# Designing a nanobody against the protease Prp

The site on Prp, the ribosomal processing cysteine protease from Bacillales, poses a problem of mixed chemistry. Isoleucines from a helix and neighbouring strands lie among amide and charged side chains, so a binder has to cover nonpolar surface while accommodating the polar groups beside it. Every structure and outcome here comes from computational prediction and assessment of the interface, not from measurement.

Target sequence: MIAVEILYDGSNIKGFTVEGHAEYAQYGEDIVCSSVSILTIGTINSIIRMCKKEIKIEQDDGYIQVLLPKSIMKKDEAIILLTSMIYNLKDLEQNYPNNIQVLTK

Starting nanobody: QVQLVESGGGLVQAGGSLRLSCAASGFETGRVNSYWYRQAPGKEREWVAAISSGGGTTEYADSVKGRFTISRDNAKNTVYLQMNSLKPEDTAVYYCYVILFRAYWGQGTQVTVSA

Co-folded model of the target and the binder:
């Protein structure tokens, strides 16, 4: 089970966490792990390239936390990219409800 | 297993040039975006340059555009930062960075630009 939690500062998205990313690979779970990786890491790389700022990443085995600095949290590029990521993660959750959970407000 | 090792830093006079190298192991650098960051004493780490996977796109901070060039040699699995027309404000520790399944930083290489 991969858990994605969206972090907020008021109504603004300030980041997210991913837990269980290094869980046991099963046939269906390999697809889910790869999809979560491309959706989250791909979004981080896109934000870095478009906003040209450091994004704070804290990580441990099977855990990653991503925090946007206040200077980009309200930029349209970051908001659109994170919203797109959330839509795709929720679609993934709908298709694989036993493998991923997406926690939003 | 994944490792980034920067080299090529040193002391150089203003107006001079340096070429930094980031030797990668444990992954193919051509398959991920690679970045250079720098951190001056007492300042936050700042983004300097990016090269896309495959090398088709390069991007630069406004403060270094036209002076710095990021490149990659896939055969050597190495990313470079050619720094020309160096200024004292370029003095910093330079880090290469990738995000693969998690974030990886090199140990950094010191660049000091003197008057």
């Amino acid at each position: 089970m991969i858990a994605v939690e969206i972090l907020y500062d008021g109504s603004n998205i300030k980041g997210f966490t991913v837990e269980g990313h290094a869980e046991y690979a099963q046939y269906g779970e390999d697809i889910v792990c790869s999809s979560v990786s491309i959706l989250t890491i791909g979004t981080i790389n896109s934000i870095i390239r478009m906003c040209k700022k450091e994004i704070k990443i804290e990580q441990d085995d099977g855990y990653i936390q991503v925090l946007l600095p206040k200077s980009i949290m309200k930029k349209d590029e970051a908001i659109i990219l994170l919203t797109s990521m959330i839509y795709n993660l929720k679609d993934l959750e709908q298709n694989y409800p036993n493998n991923i959970q997406v926690l939003t407000k | 297993q994944v490792q980034l090792v920067e080299s090529g830093g040193g002391l150089v006079q203003a107006g001079g040039s340096l070429r930094l190298s980031c030797a990668a192991s444990g992954f193919e650098t051509g398959r991920v975006n690679s970045y250079w960051y720098r951190q001056a004493p007492g300042k936050e780490r700042e983004w300097v340059a990016a090269i896309s996977s495959g090398g088709g796109t390069t991007e630069y901070a406004d403060s270094v555009k036209g002076r710095f060039t990021i490149s990659r040699d896939n055969a050597k699995n190495t990313v470079y930062l050619q720094m020309n027309s160096l200024k004292p404000e370029d003095t910093a520790v330079y880090y290469c960075y990738v995000i693969l399944f998690r974030a990886y930083w090199g140990q950094g290489t010191q660049v000091t630009v003197s008057a």

Numbering runs sequentially along each chain, not by an antibody scheme. Substitutions are always in the binder, and each is made on the best design so far.

## 1. R102S

R102, in the binder's CDR3, rests against Q59 on a target strand. Basically, R102S pushes predicted binding sharply downward. The model cannot place the variant reliably, so there are no new contacts to read. Serine may be too short to cover Q59 as arginine does.

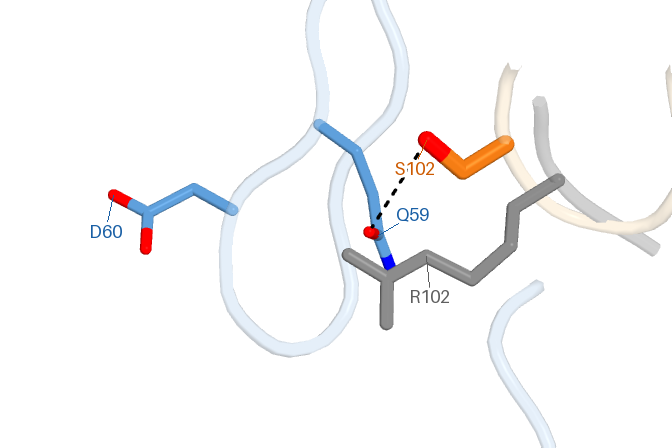
R102S near target Q59 and D60, with the old side chain gray, the new one orange and target residues blue. Here and below, any dashes link polar atoms that lie close in one sampled model; the text counts only contacts that most of the models share.

## 2. I99M and R102K

I99, also in CDR3, lies against I41 and I44 of the target helix, while R102 meets Q59. This variant is predicted to bind far less avidly than the starting design. Its placement is uncertain. Methionine keeps the nonpolar character and lysine the charge, so shape may matter as well, though either could be responsible.

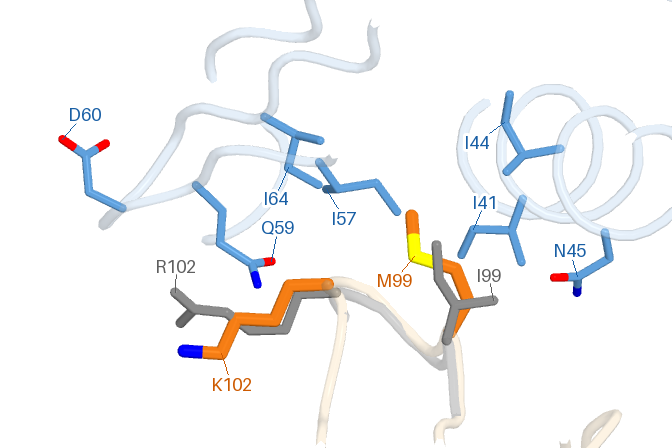
I99M and R102K with target I41, I44 and Q59.

## 3. S52Q and F101W

S52 in CDR2 only grazes target R49, and F101 in CDR3 only grazes target S37. Enlarging both is predicted to impair binding severely. No dependable complex emerges. A light contact need not mean spare room, but the contacts do not explain this loss.

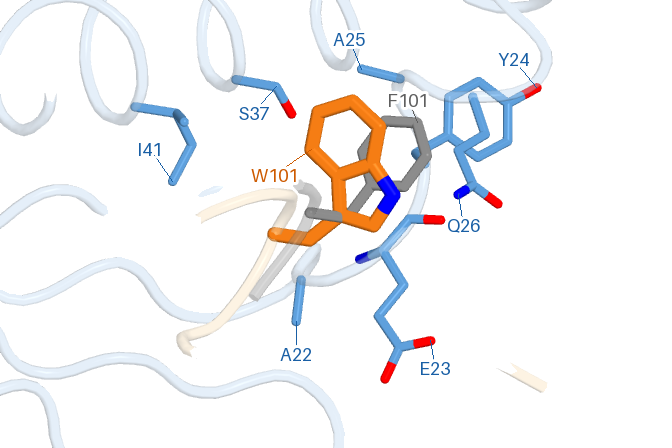
F101W with target Y24, S37 and I41.

## 4. I99Y and A103V

I99 touches target I41 and I44. A103, in CDR3, sits against target I57 and forms a backbone hydrogen bond to Q59. Basically, this pair pushes modelled binding steeply downward, leaving no trustworthy pose. Tyrosine may bring a hydroxyl into nonpolar surroundings, or branched valine may crowd the strand.

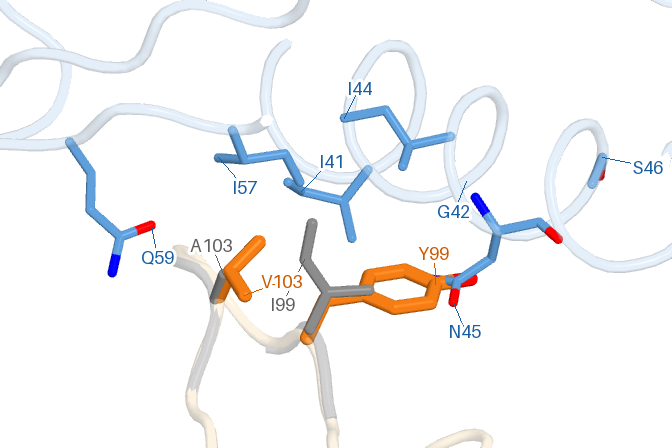
I99Y and A103V laid onto the earlier design's pose, with target I41, I44, I57 and Q59.

## 5. I99F and A103S

The same positions change, again starting from I99 on the helix isoleucines and A103 on target I57 and Q59. This variant is predicted to bind more avidly than the starting design, and it becomes the best design so far.

F99 retains target I41 and I44, reaches I57 and I64, and adds a backbone hydrogen bond to N45. S103 keeps the bond to Q59 but loses I57. In the framework, binder Y37 gains a hydrogen bond to the backbone of target K53, R45 a salt bridge to E54, and Y60 a backbone hydrogen bond to K52. The ring plausibly fills the space between helix and strands, although this design alone cannot apportion credit.

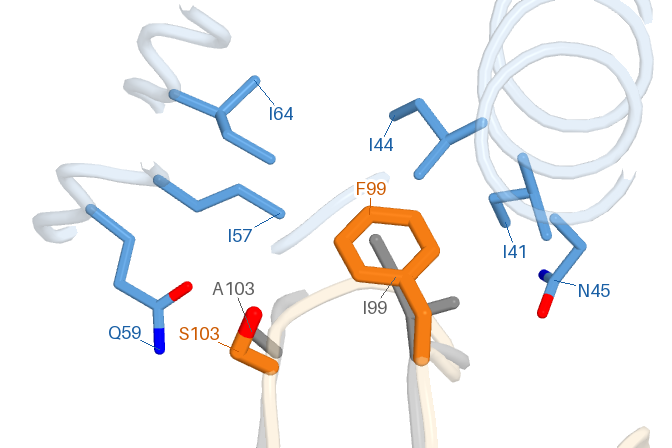
I99F and A103S with target I41, I44, N45, I57, Q59 and I64.

## 6. Y35P

Y35, in CDR1, hydrogen-bonds to target N45, including its backbone, and lies across I48 and R49. Y35P is expected to impair binding and is set aside.

Proline makes no steady target contact. Binder N33 picks up R49 and F101 gains a backbone hydrogen bond to Q59, but the Y37 and Y60 hydrogen bonds disappear, as does the salt bridge from binder E59 to target R49. Tyrosine seems to help seat its neighbours.

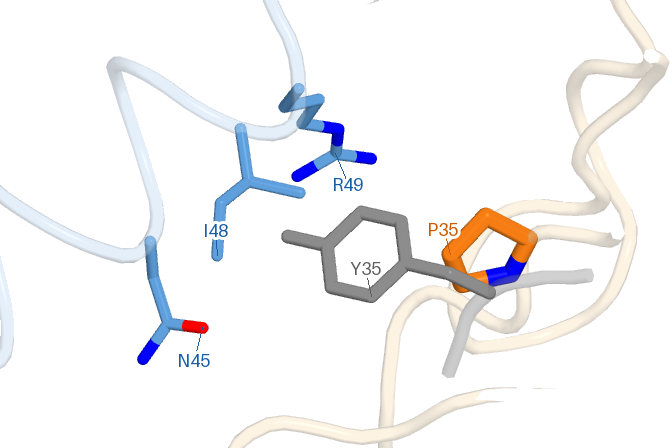
Y35P with target N45, I48 and R49.

## 7. T57Y and Y97I

Binder T57, in CDR2, brushes target R49, and Y97, in CDR3, brushes target I48 and I57. Basically, these substitutions push predicted binding far downward. The model finds no convincing arrangement, and such faint original contacts do not reveal why.

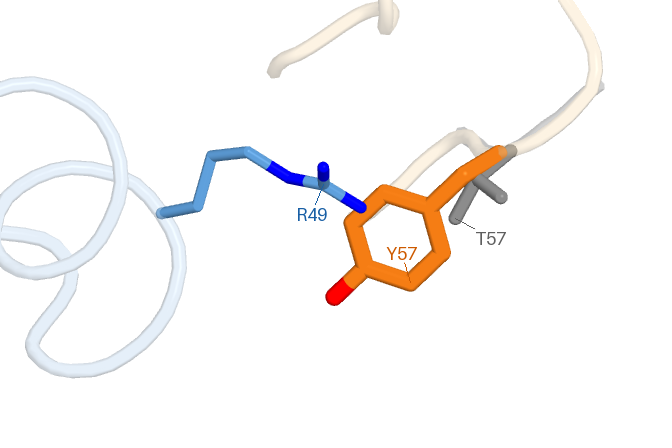
T57Y laid onto the earlier design's pose, beside target R49.

## 8. S103A

S103 contributes a backbone hydrogen bond to target Q59. The S103A variant is predicted to bind more avidly than the best design so far, and it takes that place.

Alanine keeps the hydrogen bond and recovers contact with target I57, which presumably suits a methyl group better than a hydroxyl. The binder now differs from the start only by I99F, so the predicted gain in design 5 can be credited to phenylalanine.

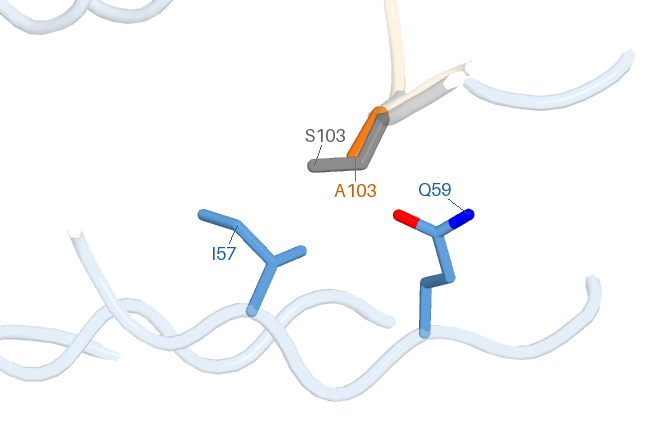
S103A with target I57 and Q59.

## 9. Y35Q

Y35 bonds to target N45 while covering I48 and R49. Y35Q greatly impairs predicted binding, and the complex cannot be modelled with confidence. Glutamine can form hydrogen bonds, but perhaps lacks the reach and broad face to do both jobs.

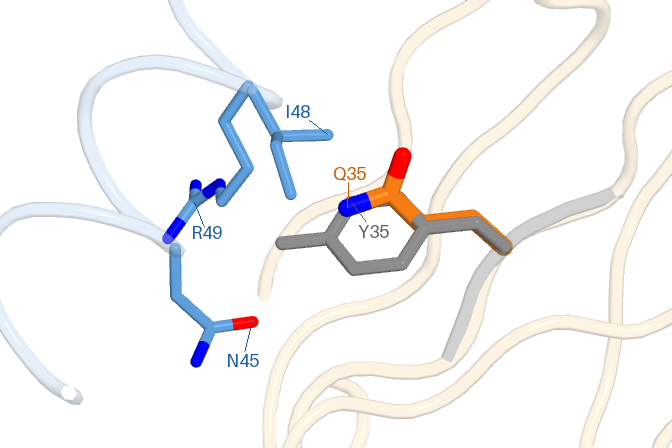
Y35Q laid onto the earlier design's pose, with target N45, I48 and R49.

## 10. F99Y and A103K

F99 nestles among target I41, I44, I57 and I64, and A103 meets I57 and Q59. Basically, this pair pushes expected binding a long way downward, with no reliable pose. Both substitutions bring polar groups toward isoleucines, which may be costly. As in design 4, the accompanying change at 103 prevents a verdict on tyrosine alone.

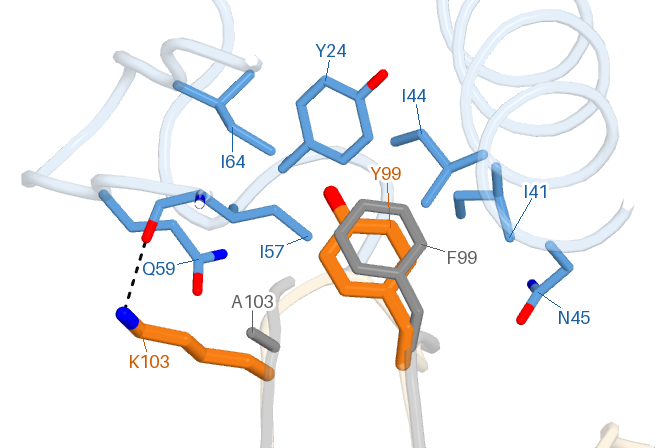
F99Y and A103K with target I41, I44, I57, Q59 and I64.

## 11. S52Y and R102S

S52 skims target R49, and R102 leans on Q59. This variant is expected to bind much less avidly than the best design so far.

Y52 presses against R49 and S102 hydrogen-bonds to Q59, but the pose shifts. Binder E59 gains a salt bridge to target K52 and F99 reaches I48, while Y35 loses its bonds to N45 and its contact with R49. The new contacts seem poor compensation for displacing Y35.

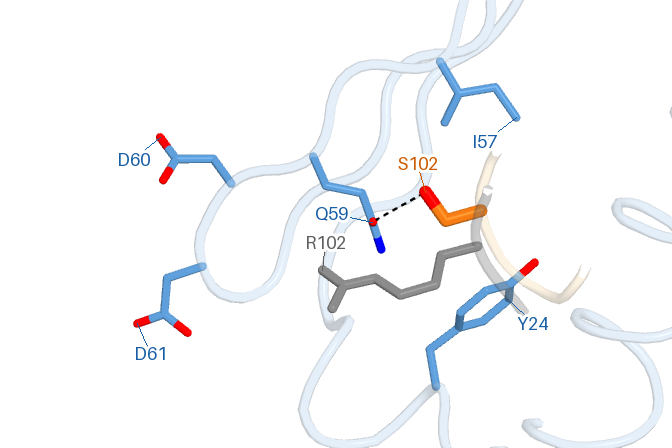
R102S with target I57, Q59 and D60.

## 12. Y35H

Y35 spans target N45, I48 and R49. Y35H is predicted to weaken binding drastically, and no secure placement results. Histidine is aromatic and can hydrogen-bond, but its shorter side chain may not reach N45 while covering the other two.

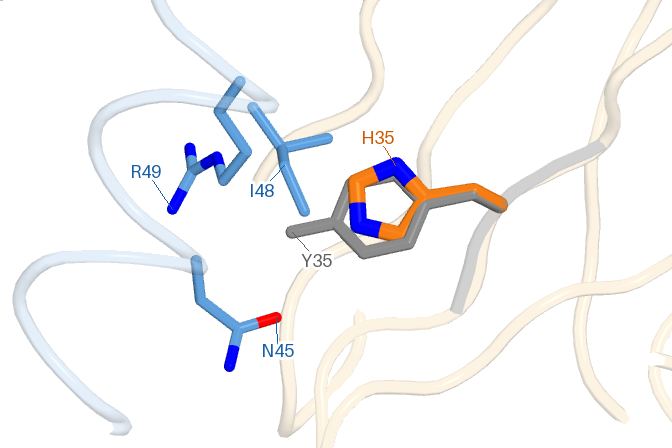
Y35H laid onto the earlier design's pose, with target N45, I48 and R49.

## 13. Y97G and R102K

Y97 now rests on target I48, and R102 on Q59. Basically, these substitutions push computed binding heavily downward, leaving the pose unresolved. Glycine removes a ring and may loosen CDR3, while lysine lacks arginine's flat guanidinium group. Either could account for the loss.

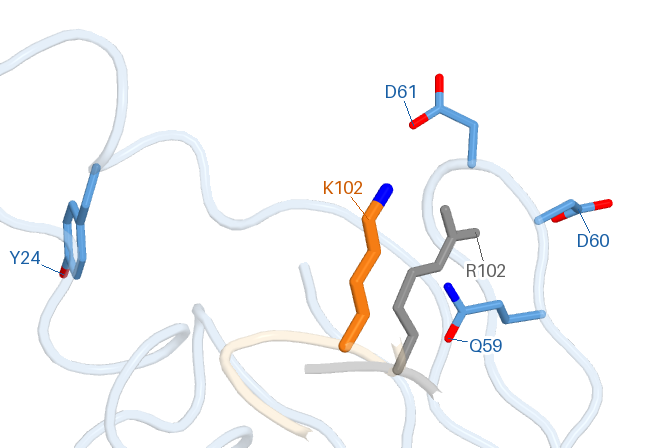
R102K with target Q59, D60 and D61.

## 14. F99V and F101Y

F99 occupies the isoleucine cluster, and F101 now lies against target Y24 and I41. This variant is predicted to bind less avidly than the best design so far.

V99 keeps target I41, I44, I57 and the backbone bond to N45, but loses I64. Y101 only skims I41. Binder Y37 also loses its bond to K53, and Y97 its contact with I48. Valine may underfill the cluster, though its effect cannot be separated from tyrosine's.

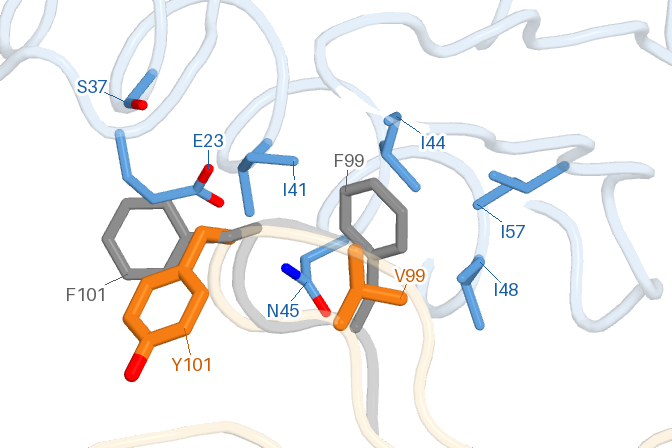
F99V and F101Y with target S37, I41, I44, N45 and I57.

## 15. Y35I and F99I

Y35 holds target N45, I48 and R49, while F99 bridges the helix and strand isoleucines. Changing both to isoleucine severely impairs modelled binding.

Binder I35 merely grazes target I48, and I99 retains only I41. Binder Y37 loses its bond to K53, and Y97 and F101 lose their contacts with I48 and I41, respectively. Nonpolar character alone appears insufficient without the reach and hydrogen bonds.

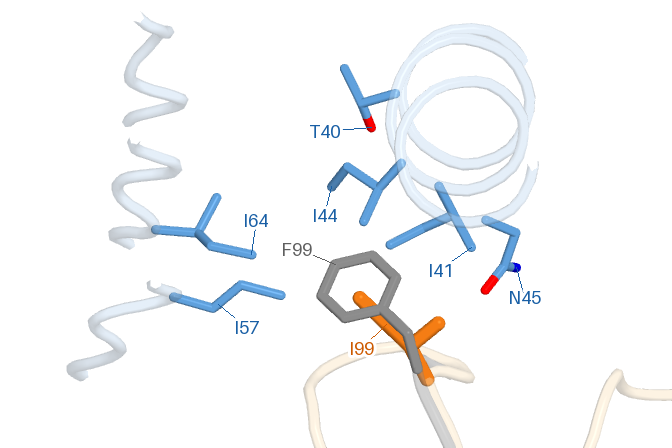
F99I with target I41, I44, I57 and I64.

## 16. F99L and F101R

F99 contacts target I41, I44, I57 and I64, with F101 against Y24 and I41. Basically, this pair pushes predicted binding upward, and both substitutions are carried forward.

L99 fits against target I41, I44, N45 and I57 and keeps the backbone bond to N45. R101 lightly touches A25, I41 and I64, while binder Y97 loses I48. Leucine branches farther from the backbone than valine or isoleucine and may fit the helix more snugly. The contacts do not clearly explain the gain, however, and neither substitution is tested alone.

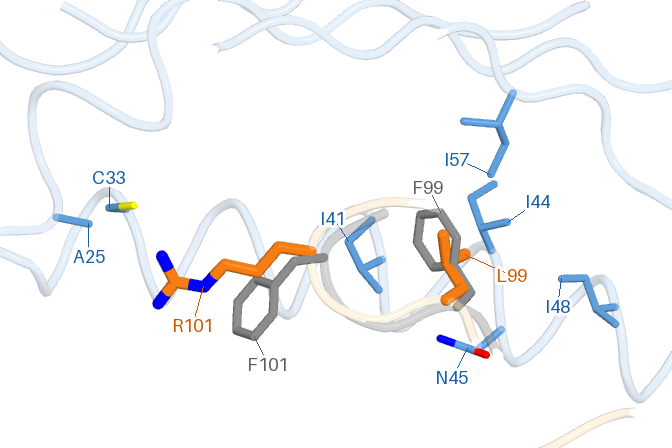
F99L and F101R with target A25, I41, I44, N45 and I57.

## 17. S52A and A103P

S52 grazes target R49, while A103 touches I57 and bonds to Q59. This variant is expected to bind about as well as the best design so far, which stays unchanged.

A52 still grazes R49. P103 keeps I57 but, lacking a backbone NH, gives up the hydrogen bond. That bond may be dispensable when a compact nonpolar residue remains against I57.

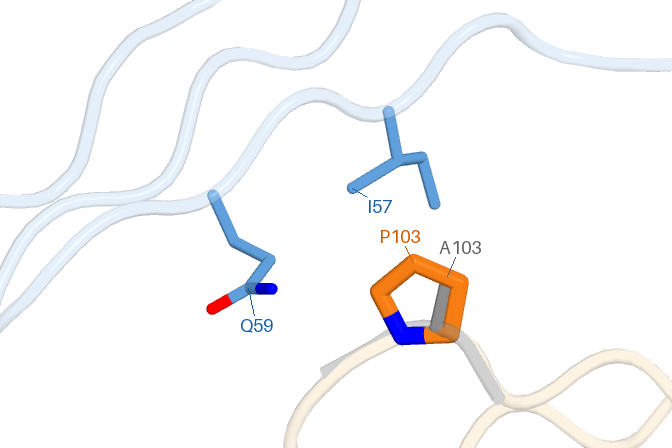
A103P with target I57 and Q59.

## 18. Y35Q

With L99 and R101 in place, Y35 still bonds to target N45 and covers I48 and R49. Y35Q is predicted to impair binding greatly here too, again without a credible pose. The revised CDR3 does not appear to relieve the need for tyrosine.

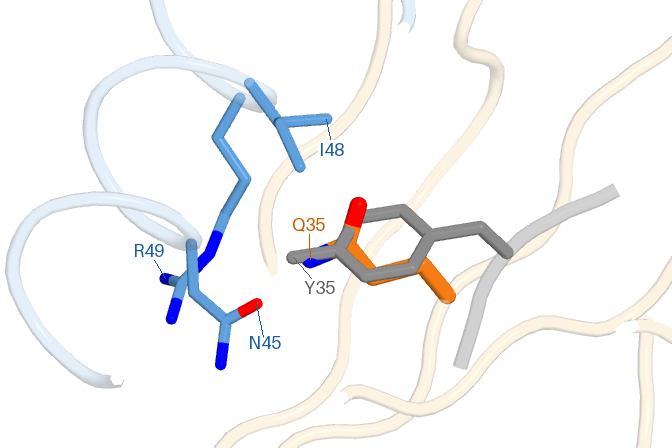
Y35Q with target N45, I48 and R49.

## What this target wants from a binder

The overall best is design 16, carrying I99L and F101R relative to the start. Its interface is modelled with confidence, and it is predicted to bind far better than the starting nanobody.

Final sequence: QVQLVESGGGLVQAGGSLRLSCAASGFETGRVNSYWYRQAPGKEREWVAAISSGGGTTEYADSVKGRFTISRDNAKNTVYLQMNSLKPEDTAVYYCYVLLRRAYWGQGTQVTVSA

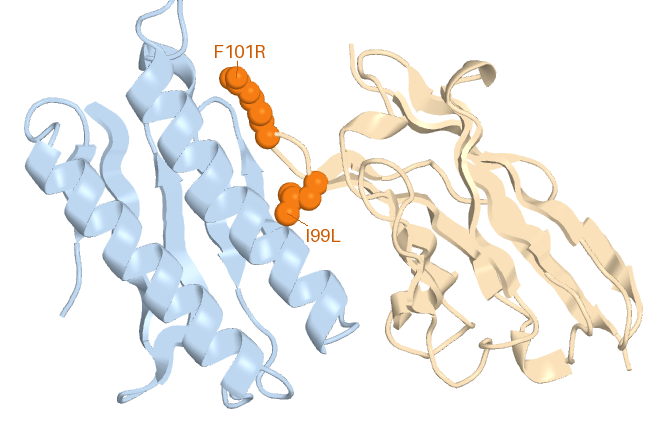
The whole final complex, with the target pale blue, the binder pale orange and side chains that differ from the start as orange spheres.

The predictions favor tyrosine at binder position 35, bonding to target N45 and covering I48 and R49. Every replacement tried fares worse. At 99 they favor a substantial nonpolar side chain joining target I41 and I44 to I57: phenylalanine, or leucine when paired with R101.

Along the target strand, they favor R102 against Q59 and a compact nonpolar residue at 103 against I57. Alanine beats serine there, and proline appears tolerated alongside S52A.

The preferred pose also uses CDR2 and the framework. Binder E59 pairs with target R49 and R45 with E54. Y37 and W105 lie against E54, Y37 bonds to the K53 backbone, and W47 and Y60 meet K52. These positions were not varied, so their individual importance is unknown.

The predictions argue against replacing Y35 or shortening R102 to serine. More tentatively, because the evidence comes from paired substitutions, they disfavor larger residues at 52, replacing Y97, methionine, tyrosine or valine at 99, lysine at 102, and valine or lysine at 103.